# Side-chain swaps in a minibinder against phosphonate C-P lyase

The surface covered on this target, a phosphonate C-P lyase from Bacillales, is mostly β-strand. It offers an exposed backbone edge and hydrophobic side chains ringed by charged ones, with a basic patch near the N-terminus.

Target sequence: MRRALRTKILIEVGHQEAIEMADEVMDKYEVHEILAPRQGLVMVKMRESAKNSLFYIGEVLITETKVKLGDSFGVGMLMEDNNELSKALAVIDAAYKENLPETKKWQETLNMLEQKLNNKIKEIKCSIERTKVNFETMNS

Starting 89-residue binder: GIILVLFPGKNSVELRILDDNMWELVYFKVDLKSGKVKLEVKKPLSKERIKEIIEILSALAKYLKNRGNEMMYRAVYGMLRAFKREFGQ

This is the structural model for those sequences.
């Protein structure tokens, strides 16, 4: 499973599972906060088609955490004010970079959550006009 | 494409430039007192990517200036100058 898809699944439908995965890692391994959870701004841009010029139109609040686990860094970023989930995502990211044995057993949980996300998307399409919500949303 | 994440602070401003996979390409930190710019290139950059980053930094500086945010404008302008110097632009 790609990093981007894993992160999207956990943000969209797997908050509690992300926290539990991160807790499992922190209980067994020494995890060092390089950057404590903090708020930042993703800058939103558009390209004007007539002149092909780039300009910024605004910003989106995000929460970011950076951790170190072994020799690897993990980054957890999401478009909301959520320190706990941001840290959990950072720990999970570092765990995958370190290829920890825990990541292998998480795959079954992530596959189940992916199905939950796909079903959620189908229900939205059937009930209401198409909704374009992208929680992994670093729109450029 | 590329994504800019701005972290304004009391004494410094940080900017991270990320790729579509959320990997960091470039990091800046500007000391607001001295104006000193720390620039870290995290991955090799193509000529096309260098031009794109210059374009986005220029646009961001213009946005901040138009919003009246002089402090942030000066910080991003410093980042742009440091980046151009690093890549011979």
């Amino acid at each position: 499973m790609r990093r981007a898809l894993r992160t999207k699944i956990l943000i969209e439908v797997g908050h509690q599972e992300a926290i539990e995965m991160a807790d499992e890692v922190m209980d067994k391994y020494e995890v060092h906060e390089i950057l404590a959870p903090r708020q930042g701004l993703v800058m939103v841009k558009m390209r004007e088609s007539a002149k092909n010029s780039l300009f910024y139109i605004g910003e989106v609040l995000i929460t970011e955490t950076k951790v170190k686990l072994g020799d690897s860094f993990g980054v957890g970023m999401l478009m909301e004010d959520n320190n706990e989930l941001s840290k959990a995502l950072a720990v999970i990211d570092a765990a995958y970079k370190e290829n920890l044995p825990e990541t292998k057993k998480w795959q079954e949980t992530l596959n189940m959550l992916e199905q939950k996300l796909n079903n959620k998307i189908k229900e939205i399409k059937c009930s209401i006009e198409r909704t374009k919500v992208n929680f992994e949303t670093m729109n450029s | 494409g590329i994504i800019l994440v701005l972290f304004p602070g009391k004494n410094s401003v940080e900017l991270r430039i990320l790729d579509d996979n959320m990997w960091e390409l470039v990091y800046f930190k500007v000391d607001l007192k001295s104006g000193k710019v720390k620039l870290e290139v995290k991955k090799p950059l193509s000529k096309e990517r260098i031009k794109e980053i210059i374009e986005i930094l220029s646009a961001l500086a213009k946005y901040l200036k138009n919003r009246g945010n002089e402090m942030m404008y000066r910080a991003v302008y410093g980042m742009l100058r440091a980046f151009k110097r690093e890549f011979g632009q």

The binder's first strand pairs with the backbone of target Leu41 and Met43. Its second strand faces target Arg38 and Glu64, the following loop reaches target Arg3, and its first helix lies across target Leu54 and Tyr56.

All structures and binding changes here come from computer prediction, and none is measured. Each trial swaps one or two binder residues in the current lead, the best design so far, and is judged against it.

## Trial 1: Arg16Lys and Leu64Met

Q: Binder Arg16, on the second strand, forms a salt bridge with target Glu64, while Leu64 in the binder's helix has no steady partner. What do lysine and methionine do here?

A: The pair is predicted to strengthen binding, and both swaps enter the current lead. Lys16 keeps the bridge despite lying near the positive target Arg38, Met64 grazes target Met43, and binder Tyr63 settles against target Glu59. Neither swap can be credited alone.

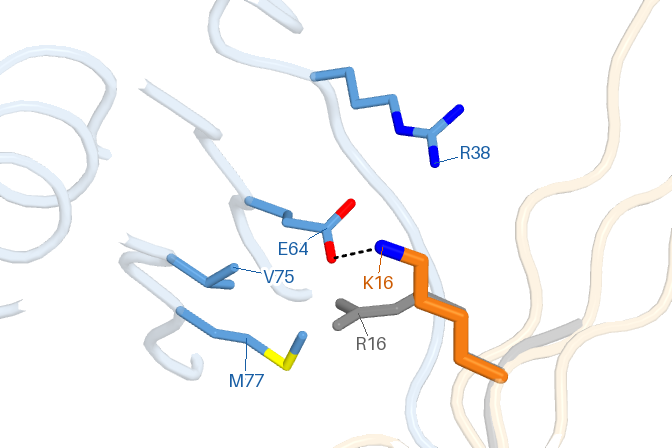
Arg16Lys near target Arg38 and Glu64, with the old side chain gray, the new one orange and target residues blue. Here and below, any dashes link polar atoms that lie close in one sampled model; the text counts only contacts that most of the models share.

## Trial 2: Trp23Asp

Q: In the binder's loop, Trp23 rests against target Arg3 and Lys97. What if a small acid replaces the ring?

A: Predicted binding hardly moves, and the swap is not kept. Asp23 forms a salt bridge with target Arg3, which may offset the lost packing.

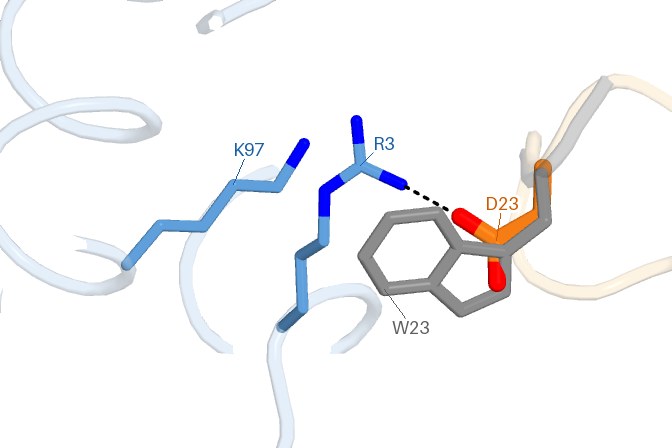
Trp23Asp beside target Arg3 and Lys97.

## Trial 3: Ile3Leu

Q: Binder Ile3, on the first strand, only brushes target Val42. Does moving its branch point matter?

A: The model sees essentially no change in binding, so isoleucine stays. Leu3 sits more fully against target Val42, but that contact apparently adds little.

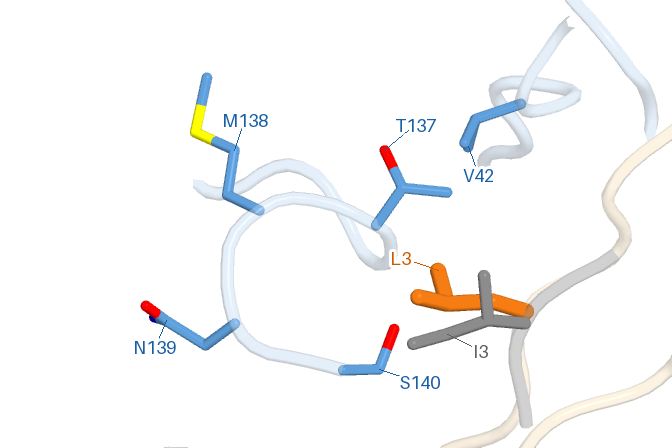
Ile3Leu with target Val42 and the target's C-terminal residues.

## Trial 4: Glu14Trp and Tyr63Thr

Q: On the binder's second strand, Glu14 pairs with target Arg38. In its helix, Tyr63 covers target Met43, Tyr56 and Glu59, hydrogen bonding to the last. What happens when the first grows and the second shrinks?

A: Binding is predicted to weaken, and both swaps are dropped. Trp14 finds no steady partner and Thr63 reaches only target Tyr56. A new salt bridge from binder Arg67 to target Glu59 seems too little to compensate.

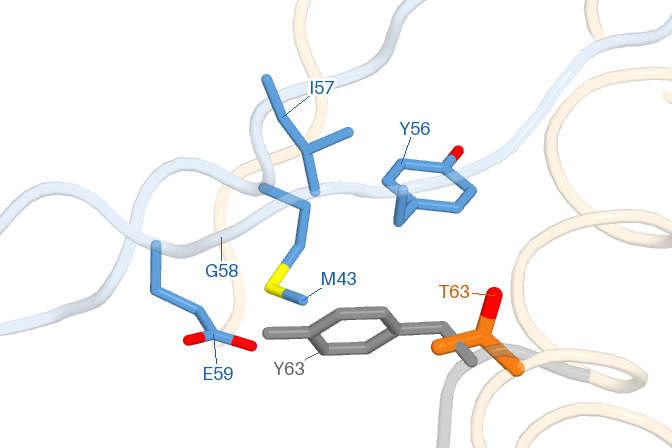
Tyr63Thr with target Met43, Tyr56 and Glu59.

## Trial 5: Ile2Met and Ala59Tyr

Q: Binder Ile2, just before the first strand, makes a backbone hydrogen bond with target Lys45, and Ala59 in the helix meets target Leu54 and Tyr56. How do methionine and tyrosine fare?

A: They are predicted to weaken binding greatly, and neither is kept. Met2 loses the hydrogen bond, Tyr59 contacts only target Tyr56, and binder Leu4, Phe7 and Glu55 also lose contacts. A ring in alanine's small space may displace the helix, though either swap could be responsible.

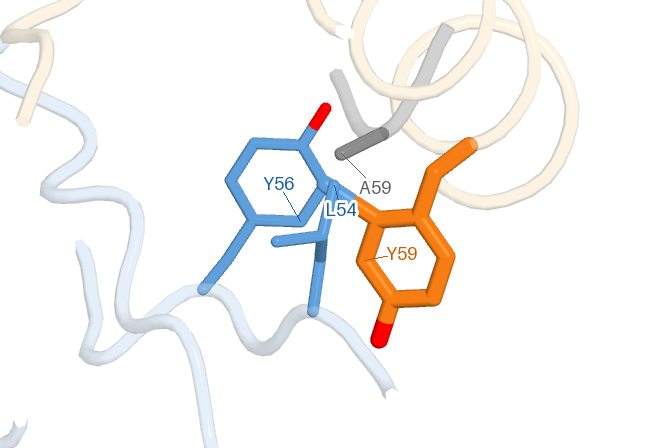
Ala59Tyr opposite target Leu54 and Tyr56.

## Trial 6: Phe7Leu

Q: On the binder's first strand, Phe7 lies against target Arg38, Gln39, Gly40, Ile62 and Glu64. What does a smaller hydrophobic side chain do?

A: Leucine weakens predicted binding and is set aside. It retains only target Arg38, suggesting that the broad, flat ring is needed to span this patch.

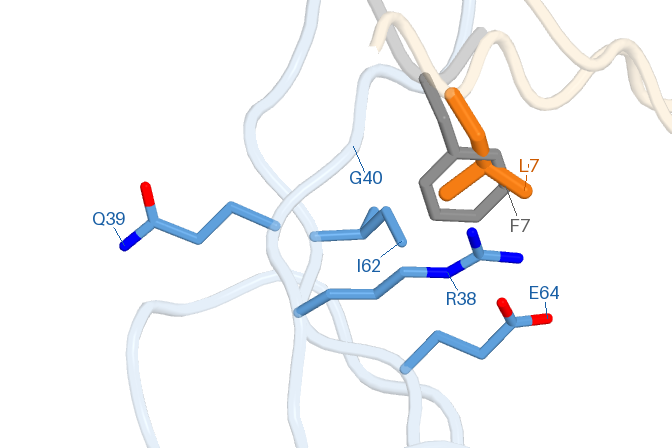
Phe7Leu among target Arg38, Gln39, Gly40, Ile62 and Glu64.

## Trial 7: Ile3Glu

Q: Binder Ile3 still makes only glancing contact with target Val42. What does a negative charge do in its place?

A: It is predicted to strengthen binding and joins the current lead. Glu3 lightly contacts target Met43 and Lys45, and attraction to that lysine may help. Elsewhere, binder Leu4 gains target Tyr56 and binder Asp20 and Asn21 engage target Arg2, while binder Met22 and Ile56 lose contacts, so the cause may not be local.

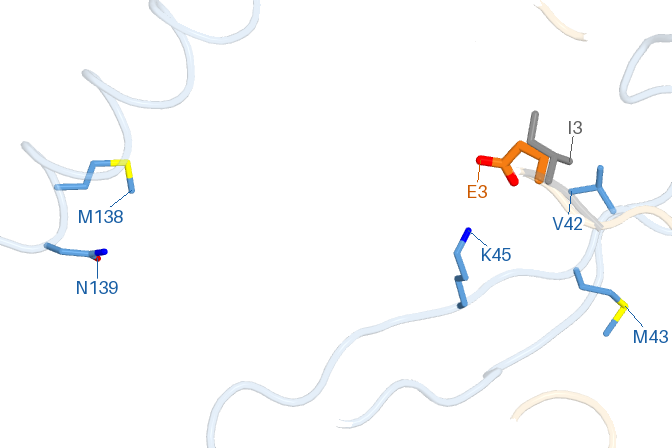
Ile3Glu near target Val42, Met43 and Lys45.

## Trial 8: Lys16His

Q: Binder Lys16 bridges to target Glu64 but sits close to the like charge of target Arg38. What about a shorter, mostly neutral histidine?

A: Modelled binding weakens sharply, so lysine stays. His16 just grazes target Arg38 and the bridge disappears, along with some packing by binder Val5, Phe7 and Leu18. Reaching the glutamate probably takes a long, positive side chain.

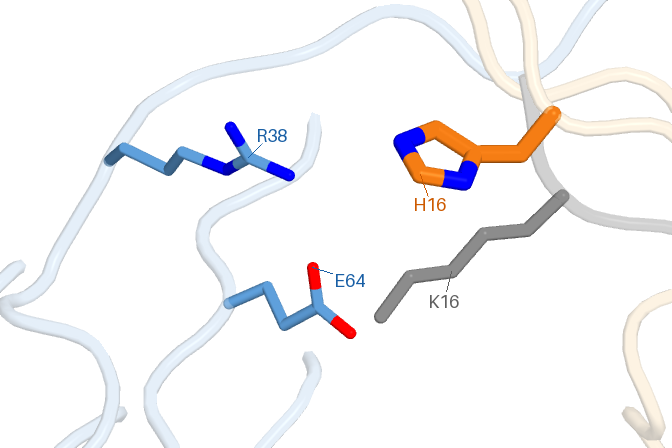
Lys16His with target Arg38 and Glu64.

## Trial 9: Ile56Leu

Q: In the binder's helix, Ile56 now leans only on target Leu54. Does its isomer behave differently?

A: Leucine is predicted to strengthen binding and is carried forward. It reaches target Lys45 as well as Leu54, although binder Glu55 slips off the latter. Leucine's shape may fit better here, and it generally suits helices more than β-branched isoleucine does.

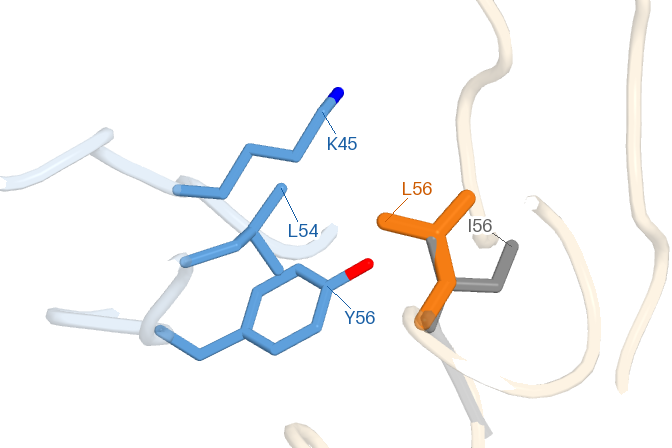
Ile56Leu facing target Lys45, Leu54 and Tyr56.

## Trial 10: Phe7Tyr

Q: The ring of binder Phe7 extends from target Arg38, Gln39 and Gly40 to Ile62 and Glu64. What does adding a hydroxyl do?

A: The prediction is much weaker binding, and the swap is discarded. Tyr7 hydrogen bonds to target Glu64 but leaves target Ile62, and the binder's loop releases target Arg2. Accommodating the polar group may pull the ring off its hydrophobic seat.

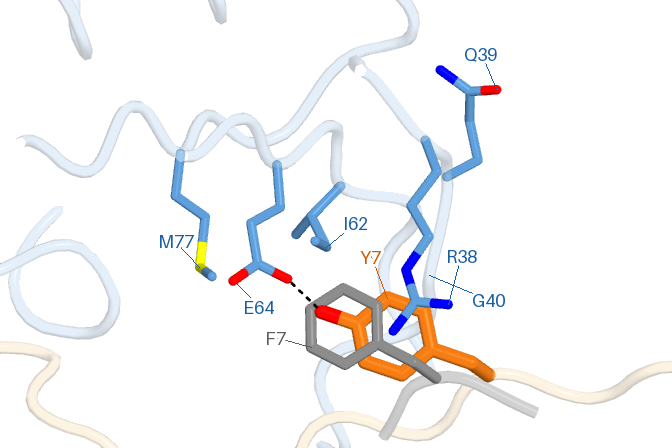
Phe7Tyr with target Arg38, Gly40, Ile62 and Glu64.

## Trial 11: Glu55Asn

Q: Binder Glu55, in the helix, forms a salt bridge with target Arg47. What follows from a shorter, neutral amide?

A: Computed binding stays about level, and the current lead stands. Asn55 has no steady contact, and binder Ala59 loses target Leu54. The bridge may be worth little, as is common where water competes for the charges.

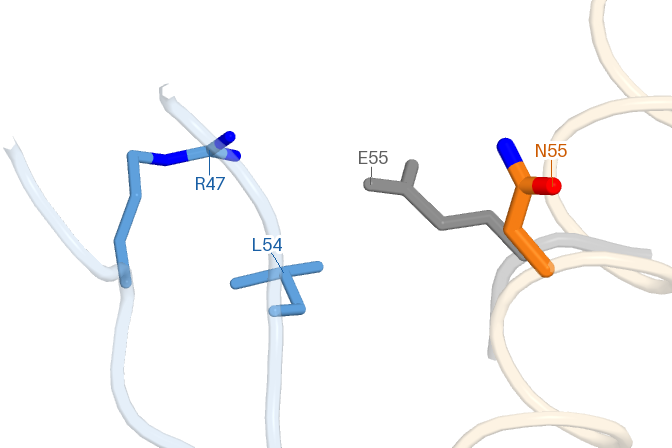
Glu55Asn near target Arg47 and Leu54.

## Trial 12: Lys16His

Q: With Leu56 now in the binder, Lys16 still pairs with target Glu64 beside target Arg38. How does histidine fare in this background?

A: Again it is predicted to weaken binding greatly and is not kept. His16 now hydrogen bonds to target Arg38, which apparently cannot replace the salt bridge. Contacts with target Met77 and Arg2 are lost too.

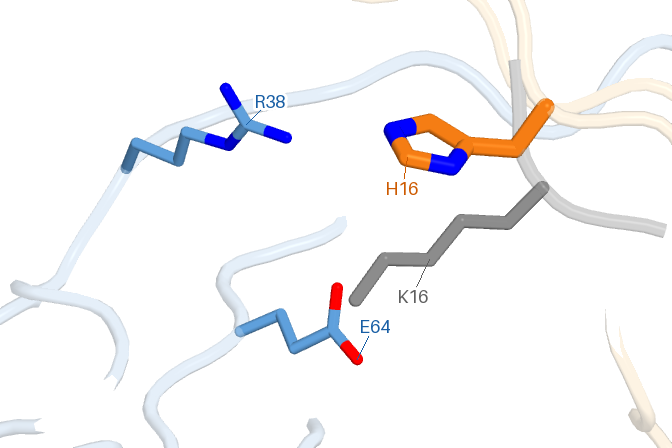
Lys16His beside target Arg38 and Glu64.

## Trial 13: Val5Ile and Tyr63Lys

Q: Binder Val5, on the first strand, touches target Val42 and Ile62, while binder Tyr63 spans target Met43 and Tyr56 through Glu59. What do isoleucine and lysine bring?

A: Together they weaken predicted binding by a wide margin, and both are dropped. Ile5 adds target Met77, but Lys63 holds only target Met43 and Tyr56. Losing tyrosine's ring and hydrogen bond is a plausible cause, though that swap is not tested alone.

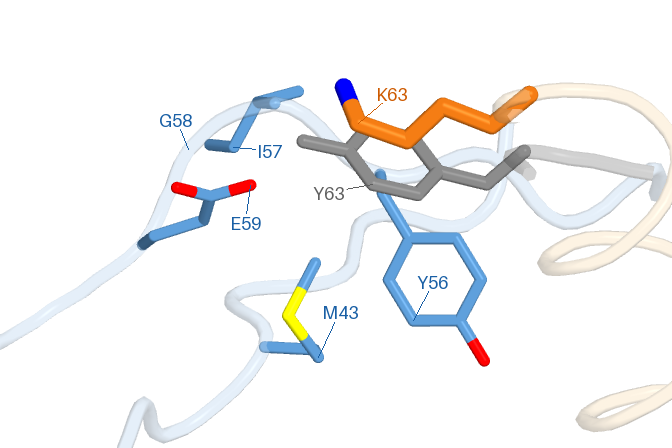
Tyr63Lys with target Met43 and Tyr56 through Glu59.

## Trial 14: Phe7Ser

Q: Binder Phe7 covers the patch around target Gly40 and Ile62. What happens with a small, polar serine?

A: Binding is expected to weaken severely, so phenylalanine remains. The model cannot place this binder reliably, leaving no contacts to interpret, but the result fits an anchoring role for the ring.

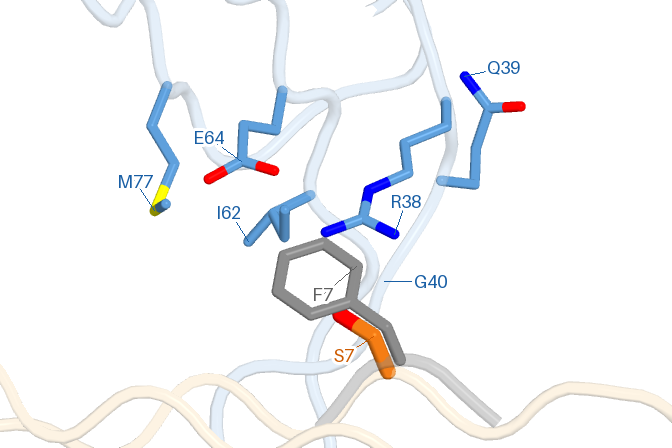
Phe7Ser, laid onto the earlier design's pose, near target Arg38, Gly40 and Ile62.

## Trial 15: Asn21Asp

Q: In the binder's loop, Asn21 nestles against target Arg2 and Arg3 and hydrogen bonds to the backbone of target Arg3 and Ala4. Does giving it a charge matter?

A: Predicted binding is about the same, and asparagine stays. Asp21 preserves those contacts and adds a salt bridge to target Arg2, perhaps redundant because binder Asp20 already pairs there.

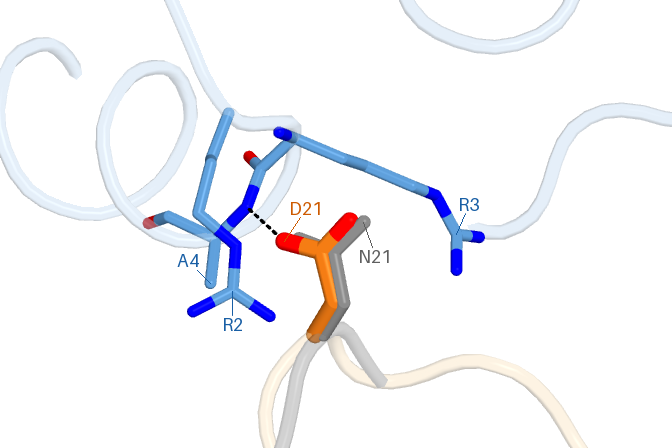
Asn21Asp with target Arg2, Arg3 and Ala4.

## Trial 16: Asp20Ala and Leu56Gly

Q: Binder Asp20 pairs with target Arg2, and binder Leu56 contacts target Lys45 and Leu54. What comes of trimming both?

A: A large weakening of binding is predicted, and neither swap is kept. No dependable bound arrangement emerges, so contacts cannot explain it. Glycine may cost both packing and helix stability, while alanine removes a charge.

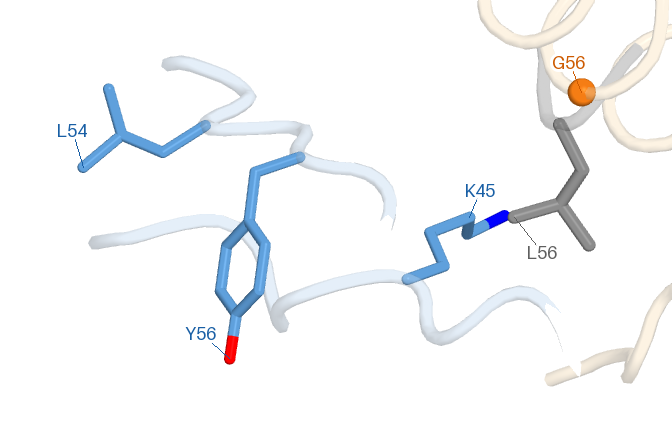
Leu56Gly opposite target Lys45, Leu54 and Tyr56.

## Trial 17: Asn21Leu

Q: Binder Asn21 hydrogen bonds to the target backbone at Arg3 and Ala4. How does a nonpolar residue of similar size compare?

A: Leucine is predicted to weaken binding and is left out. It merely skims target Arg3, and binder Asp20 and Met22 lose their salt bridge and backbone hydrogen bond, respectively. Since aspartate is tolerated, hydrogen bonding here probably positions the loop.

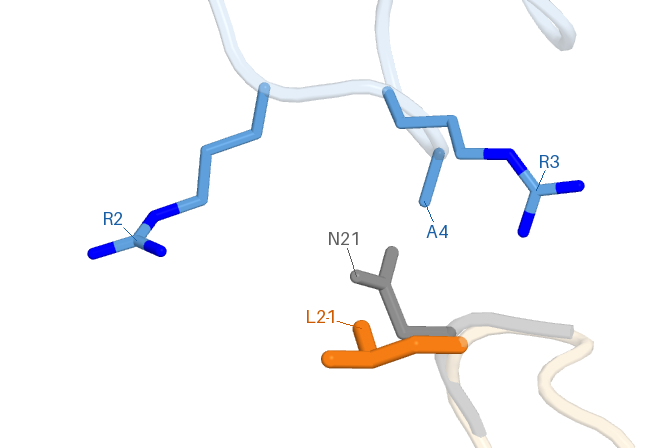
Asn21Leu beside target Arg2, Arg3 and Ala4.

## Trial 18: Val5Ile and Leu60Arg

Q: Binder Val5 meets target Val42 and Ile62, and Leu60 in the helix rests on target Met43 and Tyr56. What if both grow, one gaining a charge?

A: Modelled binding is far weaker, leaving the current lead unchanged. Ile5 adds target Gly40 and Met77, and Arg60 bridges to target Glu59, but binder Ile2 and Leu4 lose their backbone hydrogen bonds to the target. Either swap may be prying the paired strands apart.

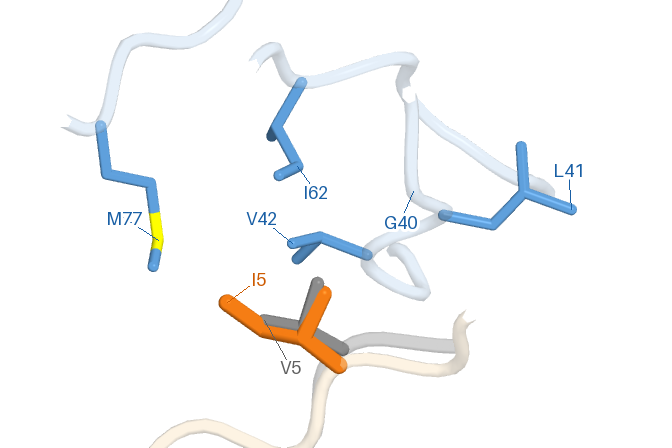
Val5Ile among target Gly40, Val42, Ile62 and Met77.

## Trial 19: Phe7Gln and Glu14Asp

Q: Binder Phe7 and Glu14 both engage target Arg38, through packing and charge respectively. What do an amide and a shorter acid do?

A: They are predicted to weaken binding greatly and are not adopted. The binder's placement is too uncertain to read contacts. The other swaps at position 7 suggest that losing the ring contributes.

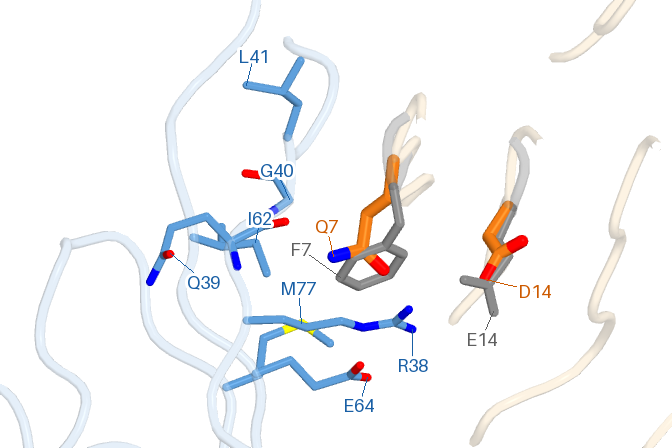
Phe7Gln and Glu14Asp, laid onto the earlier design's pose, near target Arg38, Ile62 and Glu64.

## The final design and what the target wants

The best design overall comes from trial 9 and carries Ile3Glu, Arg16Lys, Ile56Leu and Leu64Met. It is predicted to bind far more strongly than the start, with a confidently modelled interface in which binder Glu3 forms a salt bridge with target Lys45.

Final sequence: GIELVLFPGKNSVELKILDDNMWELVYFKVDLKSGKVKLEVKKPLSKERIKEIIELLSALAKYMKNRGNEMMYRAVYGMLRAFKREFGQ

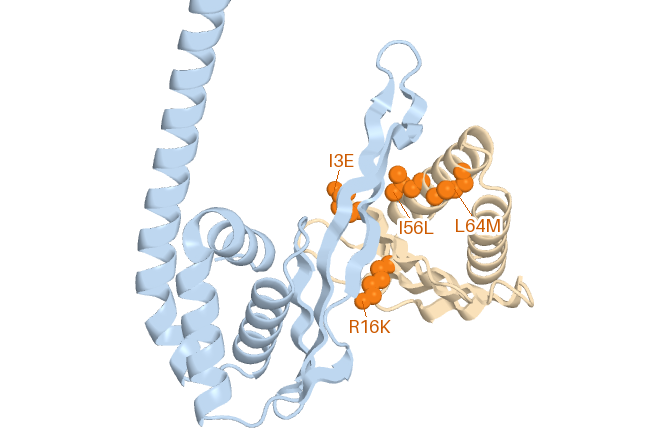
The final complex, with the target pale blue, the binder pale orange and side chains that differ from the start as orange spheres.

The predictions favor a binder whose Leu4 and Leu6 stay paired with the backbone of target Met43 and Leu41. The clearest side-chain preferences are phenylalanine at binder position 7, over target Gly40 and Ile62, and a long positive residue at 16, reaching target Glu64. They also favor glutamate at 3 and leucine at 56, both near target Lys45, and asparagine or aspartate at 21 to hold the target's N-terminal backbone. Binder positions 23 and 55 tolerate the swaps tried.

Paired swaps suggest, less firmly, keeping binder position 59 small, 60 hydrophobic and 63 a tyrosine, all against target Tyr56. The predictions disfavor a smaller or more polar residue at binder position 7, histidine at 16, leucine at 21, and new side-chain contacts that come at the expense of strand pairing.